# Changing an antibody Fv against an acyl carrier protein

Target, an acyl carrier protein from Actinomycetes: MTTTGLLDRERLRAIVAEVLDLEPDDVTDDASFIDDLGVDSLMALEIVVVLEKRFGVRFAETELRQVTSLDQAYDLVAAKLR

Starting Fv: VH: QVQLQQPGAELVKPGASVKLSCKASGYTFTKYVIHWVKQRPGRGLEWIGRIRPENGRTAYNEKFKSKATLQVDKPSSTAYMQLSSLTSEDSAVYYCARGPPTPRNGFDYWGQGTTLTVSS VL: QAVVTQESALTTSPGETVTLTCRSSTGAVTNRNFPNWVQEKPDHLFTGLIGGTSNRTPGVPARFSGSLIGDKAALTITGGQTEDEAIYFCALRISKQWVFGGGTKLTVL

Here is the predicted structure of the unmutated complex.
Amino acid sequence: MTTTGLLDRERLRAIVAEVLDLEPDDVTDDASFIDDLGVDSLMALEIVVVLEKRFGVRFAETELRQVTSLDQAYDLVAAKLR
Amino acid sequence: QVQLQQPGAELVKPGASVKLSCKASGYTFTKYVIHWVKQRPGRGLEWIGRIRPENGRTAYNEKFKSKATLQVDKPSSTAYMQLSSLTSEDSAVYYCARGPPTPRNGFDYWGQGTTLTVSS
Amino acid sequence: QAVVTQESALTTSPGETVTLTCRSSTGAVTNRNFPNWVQEKPDHLFTGLIGGTSNRTPGVPARFSGSLIGDKAALTITGGQTEDEAIYFCALRISKQWVFGGGTKLTVL
């Protein structure tokens, strides 16, 4: 089983929604975490930590700035798992 | 122009059900959610719930979960709220209001409301 | 269970600045509550003014602004007009549900 088989967009949406105390369908693919979902810097770090734990990946400091939407989070996790 | 059209009034008997309508125009119906709000004189506003026309998914205020059922008909761009087992406590003005799919801007355009009278 | 509290009434004069506030029984109001402000004018005429703390609905006059002040959401009307006499409701998202405040009756004399 490849590590890419662990990544599912709807699973990722559910994880992000849980961290943000939102319904999954509040977290649209392109919604900005900051501008649309009210994420602050502490919550942004929490999202990163949860993604690292759930998917077994590690993000560089420069990559943290790229986690700005579900689409961006998906692409970044997918790249890490290849 | 964004418009949400609601019938002005409904008169129903206790114990019955009623289905209130909200016809949307002037925007892409599936790109926004529809909220429903109850107003009684002197009691302010109560959020009942919302529905996403794109997929029919709903969220409800716990107080209204057994009272209200939200539906949409995409072809007619119409949202519906059914209220069941009506009592005098359900007599109120009911509004539909539009909002974006995220919680950022929740209630930008409003219908004029339907006055529901539950009379014995 | 959550209660959202607003001033019951405020009085201002044309040209004056007035600030309405919105507090939550569950704690400080933040951007995560997505404060919304709605205006009710006579005969059930509702207009959304502000969402997400400070974002004006298109077409809403620039004299309406939203912010967080201390632990509350605030609606500020800078240079109030006689037509601003209305009831103003705030709504906060708390525990995935929307809760409206009791509304502030603004009188412009």

The site is acidic, spanning target helices and loops. The heavy chain (HC) forms salt bridges with target Asp25, Asp26 and Asp36, while the light chain (LC) meets target Leu20 through Glu23, Asp26, Leu37, Gly38 and Met43. Binder residues carry HC or LC, unprefixed residues are the target's, and numbering is sequential along each chain. All structures and outcomes here are computed, and none comes from an experiment.

## HC Arg50 to Ile, LC Arg32 to Lys, LC Arg93 to Asn

This variant ranks far lower than the start. LC Arg32, in CDR-L1, normally hydrogen-bonds to the backbone of Leu20 and Leu37 and rests against Gly38 and Met43. LC Arg93, in CDR-L3, pairs with Asp26, while HC Arg50, in CDR-H2, only grazes Glu23. The variant has no reliable pose. Losing positive charge beside an acidic surface may contribute, but no single change can be blamed.

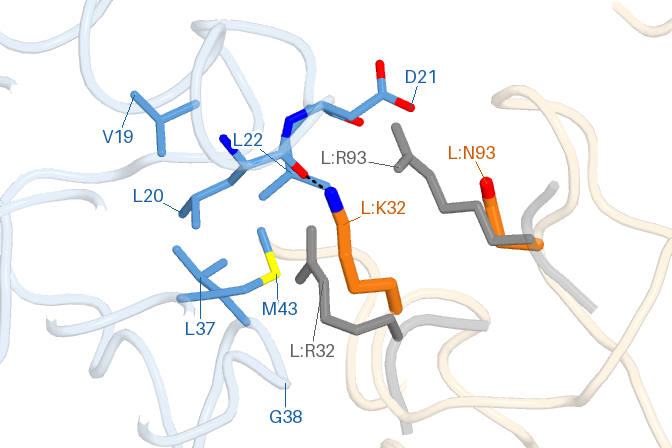
LC Arg32 to Lys and LC Arg93 to Asn near Leu20, Leu37 and Met43, with old side chains gray, new ones orange and target residues blue. The close-ups each come from a single predicted structure, whose polar contacts are dashed; the description keeps to bonds found in a majority of the models.

## LC Arg32 to Phe

Phenylalanine here is a predicted loss, and the pose becomes uncertain. Its ring could cover nonpolar surface, but it cannot donate arginine's hydrogen bonds to Leu20 and Leu37, which probably help position the loop.

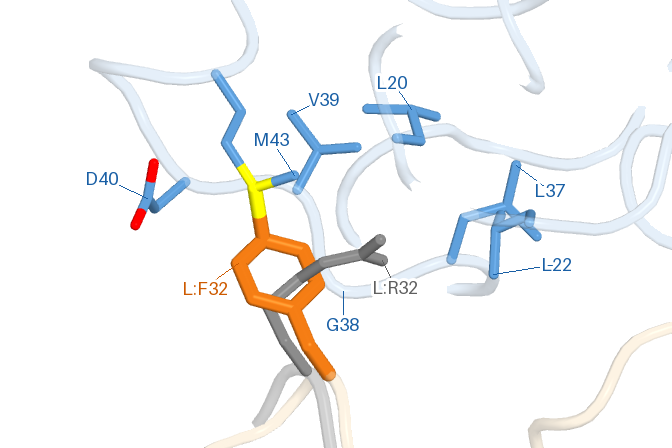
LC Arg32 to Phe beside Leu20, Leu37 and Met43.

## LC Phe34 to Tyr, LC Arg93 to Ala, LC Lys96 to Arg

Together these rank level with the start. In CDR-L1, LC Phe34 lies against Leu37 and Gly38; tyrosine contacts Leu22 and Leu37 and bonds to the Leu37 backbone. In CDR-L3, LC Arg96 covers Asp21 through Glu23 as lysine does. LC Ala93 gives up the Asp26 salt bridge, but HC Arg50 picks one up, and LC Arg32 loses its backbone bonds. These exchanges may cancel, and the changes are not kept.

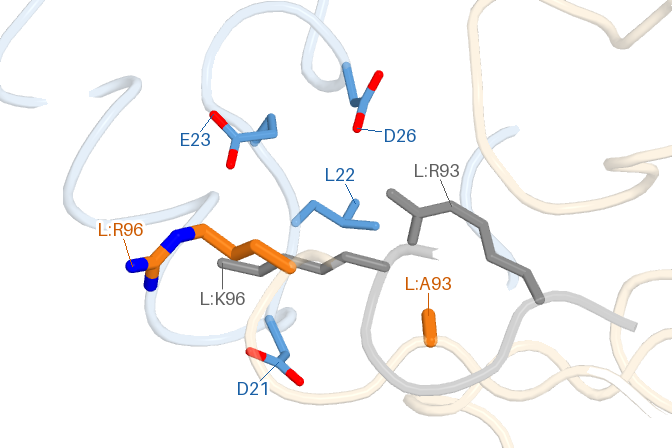
LC Lys96 to Arg and LC Arg93 to Ala with Asp21, Leu22, Glu23 and Asp26.

## HC Arg50 to Gln, HC Arg52 to Ala, HC Pro103 to Lys

The combination ranks lower and yields no dependable pose. Alanine cannot make the salt bridges from HC Arg52, in CDR-H2, to Asp25 and Asp26, and glutamine removes a neighboring charge. In CDR-H3, flexible lysine replaces the proline resting on Asp26. Any of these could be responsible.

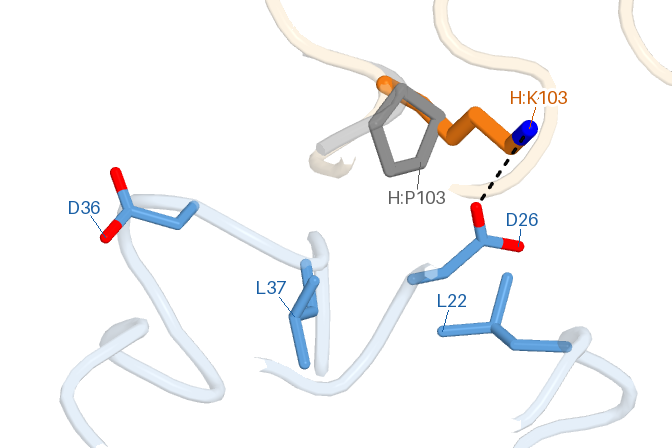
HC Pro103 to Lys among Leu22, Asp26, Asp36 and Leu37.

## HC Pro101 to Ile

Isoleucine leaves the ranking essentially unchanged. This CDR-H3 proline touches Thr28, whereas isoleucine meets Leu22 in a different pose. The nonpolar pairing brings no predicted advantage, so proline stays.

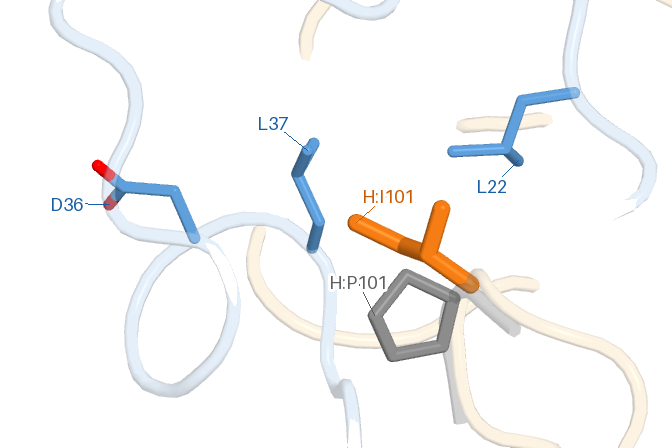
HC Pro101 to Ile near Leu22, Asp36 and Leu37, with the old binder overlaid on the new pose.

## LC Arg32 to Met

The variant with methionine ranks lower, and its placement is unresolved. Methionine is long and flexible like arginine but has no charge or donor groups, suggesting that reach alone is insufficient beside Leu20 and Leu37.

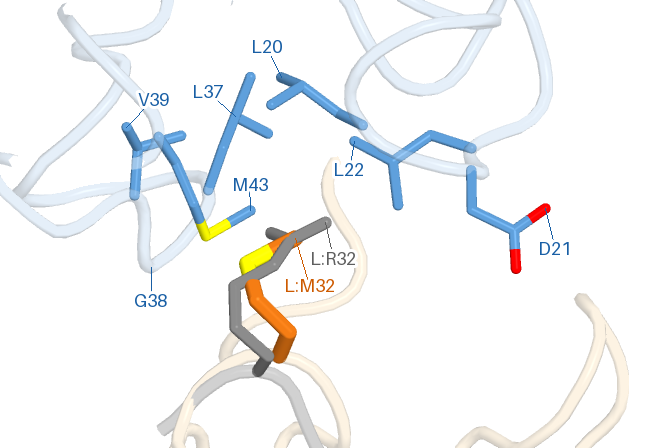
LC Arg32 to Met beside Leu20, Leu37 and Met43.

## HC Arg57 to Tyr

This change makes no clear predicted difference. The CDR-H2 arginine scarcely reaches Asp25; tyrosine settles against it, and HC Arg50 gains a salt bridge to Asp26. The added contacts do not translate into a higher rank, and the start remains the best design so far.

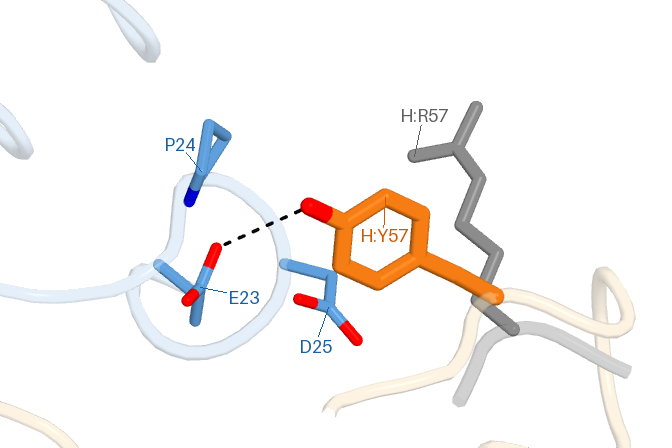
HC Arg57 to Tyr near Glu23, Pro24 and Asp25.

## HC Arg52 to Asp, HC Arg104 to Lys, LC Phe34 to Tyr

These changes bring a predicted loss, with no trustworthy pose. HC Asp52 puts negative charge where arginine pairs with Asp25 and Asp26, making repulsion plausible. HC Arg104, in CDR-H3, bonds to the Asp35 backbone and pairs with Asp36, an arrangement lysine may not reproduce. Neither effect can be separated from that of LC Tyr34, which replaces the ring against Leu37.

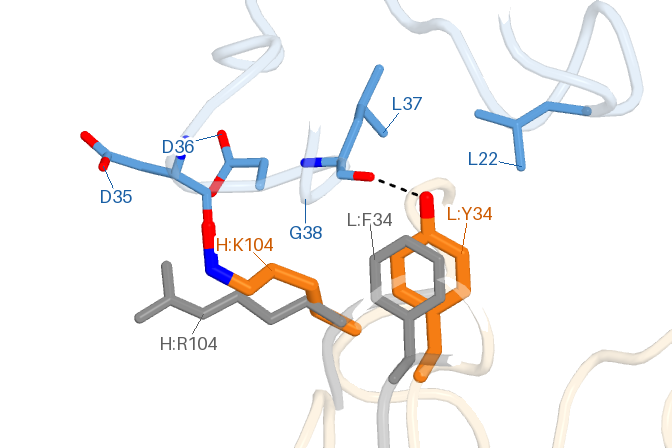
LC Phe34 to Tyr and HC Arg104 to Lys with Asp35, Asp36 and Leu37.

## HC Pro103 to Arg

With arginine, the design ranks lower and cannot be placed with confidence. Positive charge might seem suitable next to Asp26, but proline's compact ring also restrains the backbone. That shape appears more valuable here.

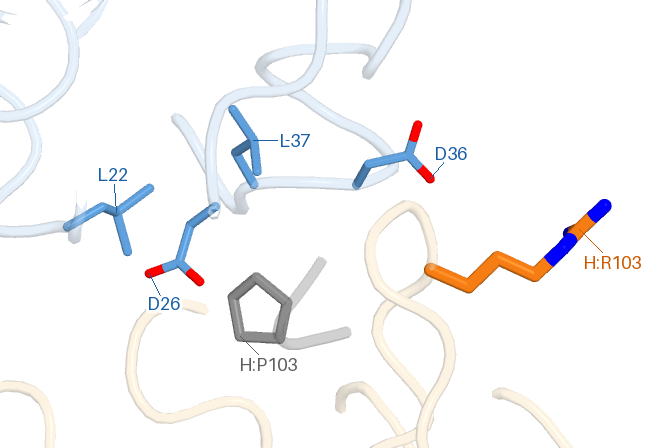
HC Pro103 to Arg near Leu22, Asp26 and Leu37, with the variant overlaid on the earlier pose.

## LC Ile94 to Thr

Threonine gives a predicted gain and enters the best design so far. Neither residue at this CDR-L3 position touches the target consistently, so contacts do not explain the result. A smaller, more polar side chain might influence the loop's conformation.

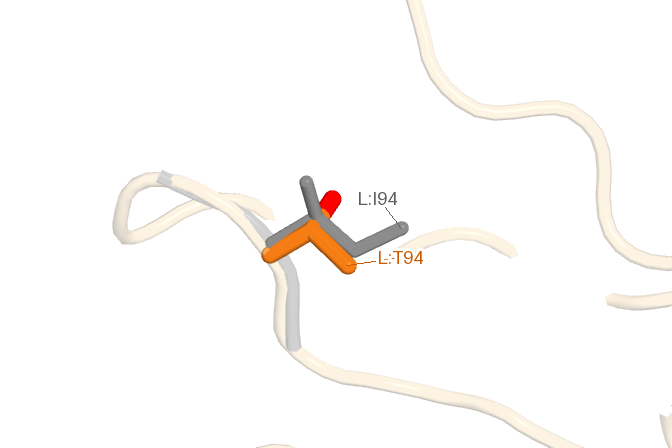
LC Ile94 to Thr, with no target residue close enough to draw.

## HC Arg52 to Lys, LC Phe34 to Ala, LC Lys96 to Arg

This variant ranks far higher, and all three changes carry forward. The pose shifts. HC Lys52 keeps a bond to the Asp25 backbone and a salt bridge to Asp26, while HC Arg50 now pairs with both aspartates and HC Ala59 meets Glu23. LC Ala34 gives up the ring's contact with Leu37.

Where lysine simply lies along Asp21 through Glu23, LC Arg96 bonds to Asp21 through its own backbone and also to the Leu22 backbone. Removing the ring may allow this arrangement, since LC Arg96 brings no gain in the earlier variant with LC Tyr34 and LC Ala93. The credit nevertheless belongs to the set.

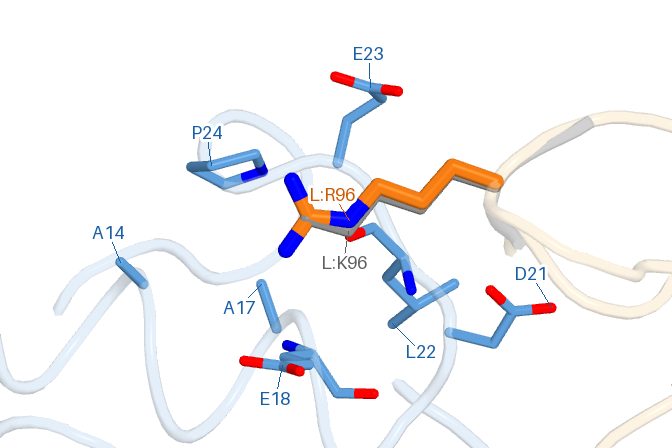
LC Lys96 to Arg near Asp21, Leu22 and Glu23, with the old binder overlaid on the new pose.

## HC Pro103 to Met

The result is a large predicted loss. In the best design so far, proline nestles against Leu22, Asp26 and Leu37; methionine only brushes the first two. As with arginine and lysine, a long, flexible side chain seems a poor substitute for the ring.

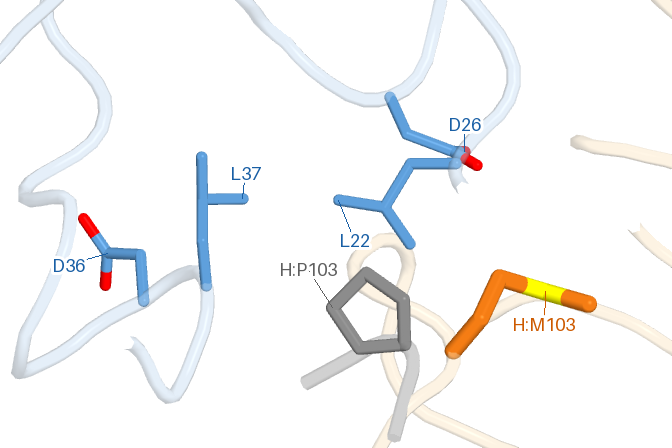
HC Pro103 to Met among Leu22, Asp26 and Leu37.

## HC Pro103 to Met, LC Arg32 to His, LC Arg96 to Asn

Combined, these rank far lower than the best design so far. HC Met103 retains only the Asp26 contact. LC Arg32, which now bonds to the backbone of Glu18 and Val19, gives way to a histidine that touches Met43 and bonds to Glu46. LC Asn96 trades Asp21 and Leu22 for Glu23, and HC Arg50 also turns from its aspartates to Glu23. Methionine alone causes a large predicted loss, so the cost of the other changes is unclear.

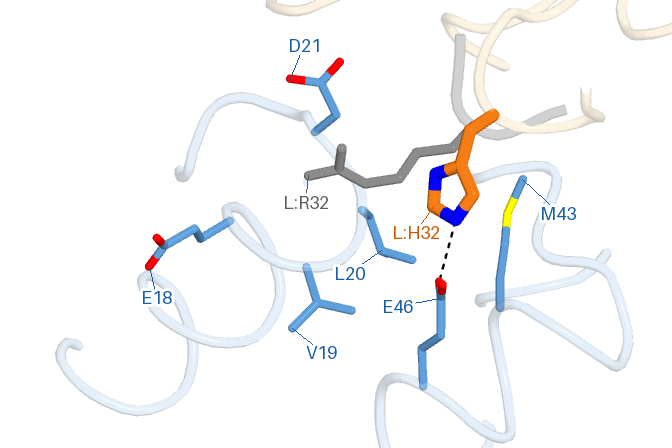
LC Arg32 to His with Glu18, Val19, Met43 and Glu46.

## HC Thr102 to Lys

Lysine ranks higher and joins the best design so far. In CDR-H3, threonine hardly reaches Asp35 and Asp36, whereas lysine hydrogen-bonds to the Asp35 backbone. Its length probably supplies the reach, and its charge suits the acidic surroundings, although no salt bridge appears.

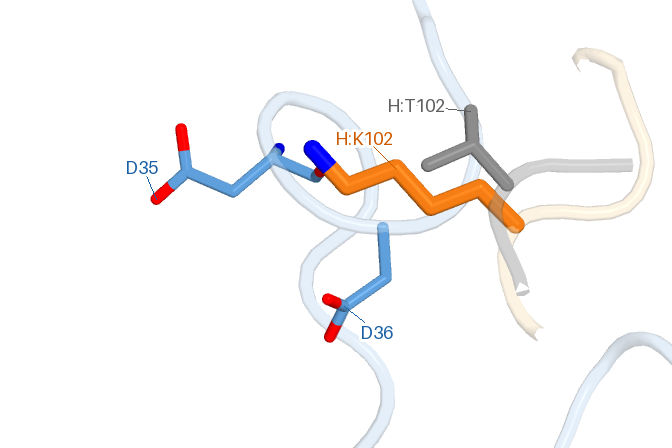
HC Thr102 to Lys beside Asp35 and Asp36.

## LC Arg32 to Tyr

A large predicted loss follows. Tyrosine lies against Leu20 and Met43 but lacks arginine's bonds to the Glu18 and Val19 backbone. The bond from the LC Thr94 backbone to Asp21 also disappears. Across the replacements tried here, arginine's charged tip with its several donors looks like the missing feature.

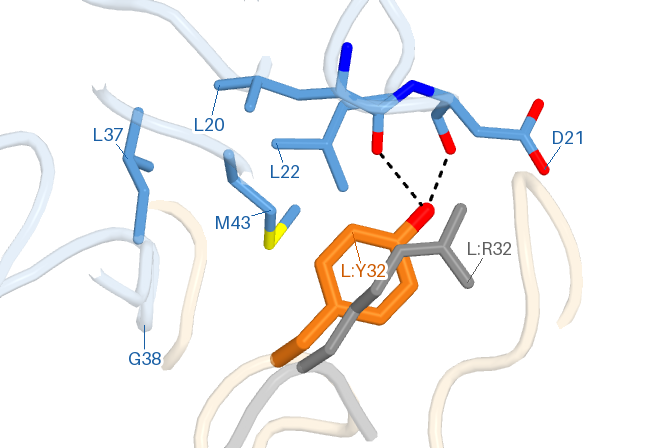
LC Arg32 to Tyr near Leu20, Asp21 and Met43, with the old binder overlaid on the new pose.

## HC Arg57 to Tyr, LC Asn31 to Thr, LC Arg96 to Asn

This set ranks lower. HC Tyr57 preserves contact with Asp25, and LC Thr31, in CDR-L1, keeps asparagine's hydrogen bond to Asp40 with less packing. LC Asn96 holds Asp21 but releases Leu22, and LC Thr94 loses its Asp21 bond. A looser grip by CDR-L3 may outweigh a new salt bridge from LC Arg93 to Glu23, though the changes are not isolated.

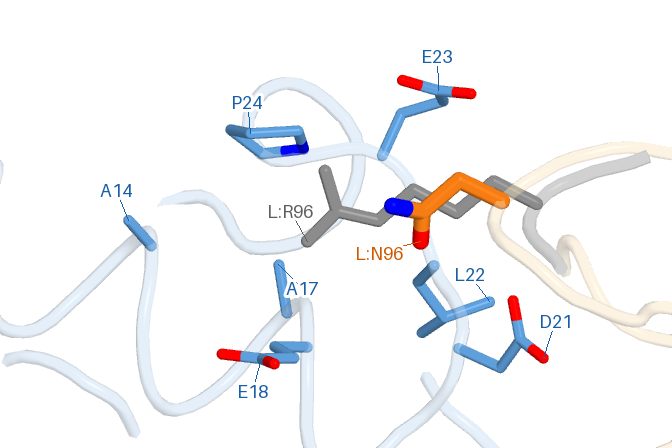
LC Arg96 to Asn near Asp21, Leu22 and Glu23.

## HC Arg50 to Leu

Leucine is a predicted loss. Arginine pairs with Asp25 and Asp26, while the shorter, uncharged leucine makes no lasting contact. A position that is peripheral at the start now appears to anchor CDR-H2.

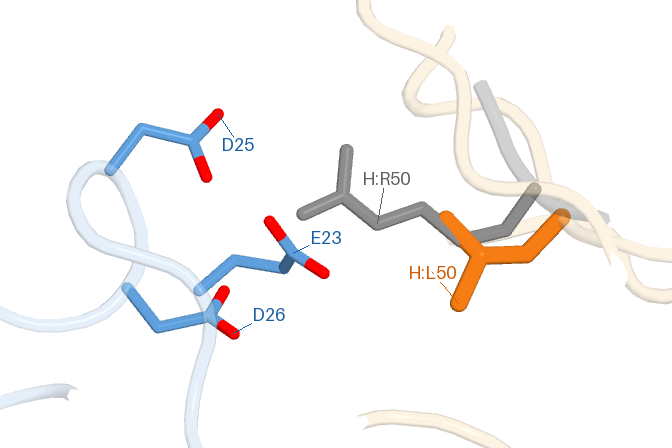
HC Arg50 to Leu with Glu23, Asp25 and Asp26.

## The final design

The best design overall: VH: QVQLQQPGAELVKPGASVKLSCKASGYTFTKYVIHWVKQRPGRGLEWIGRIKPENGRTAYNEKFKSKATLQVDKPSSTAYMQLSSLTSEDSAVYYCARGPPKPRNGFDYWGQGTTLTVSS VL: QAVVTQESALTTSPGETVTLTCRSSTGAVTNRNAPNWVQEKPDHLFTGLIGGTSNRTPGVPARFSGSLIGDKAALTITGGQTEDEAIYFCALRTSRQWVFGGGTKLTVL

It carries HC Arg52 to Lys, HC Thr102 to Lys, LC Phe34 to Ala, LC Ile94 to Thr and LC Lys96 to Arg. It ranks far higher than the start, with a confidently predicted interface. HC Arg104 now makes the contacts with Leu20, Leu37, Gly38 and Met43 that LC Arg32 makes at the start.

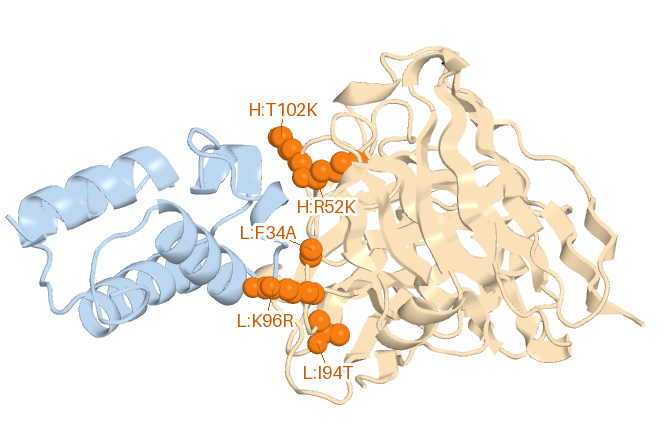
The final complex, with the target pale blue, the binder pale orange and side chains that differ from the start as orange spheres.

## What this target wants from a binder

The predictions favor positive side chains at HC 50 and 52, facing Asp25 and Asp26, and long hydrogen-bond donors aimed at the target backbone: LC Arg32 at Glu18 and Val19, HC Lys102 at Asp35, and HC Arg104 at Leu20 and Leu37. They also favor compact HC Pro103 against Leu22, Asp26 and Leu37. CDR-L3, carrying Thr94 and Arg96, holds Asp21 largely through its own backbone. LC Ala34, LC Arg96 and HC Lys52 are supported only as a group.

The predictions argue against aromatic or nonpolar replacements for LC Arg32, long side chains at HC 103, and removing the charge at HC 50. Acidic residues facing the aspartate pair also look unfavorable, though that evidence comes from a combined change.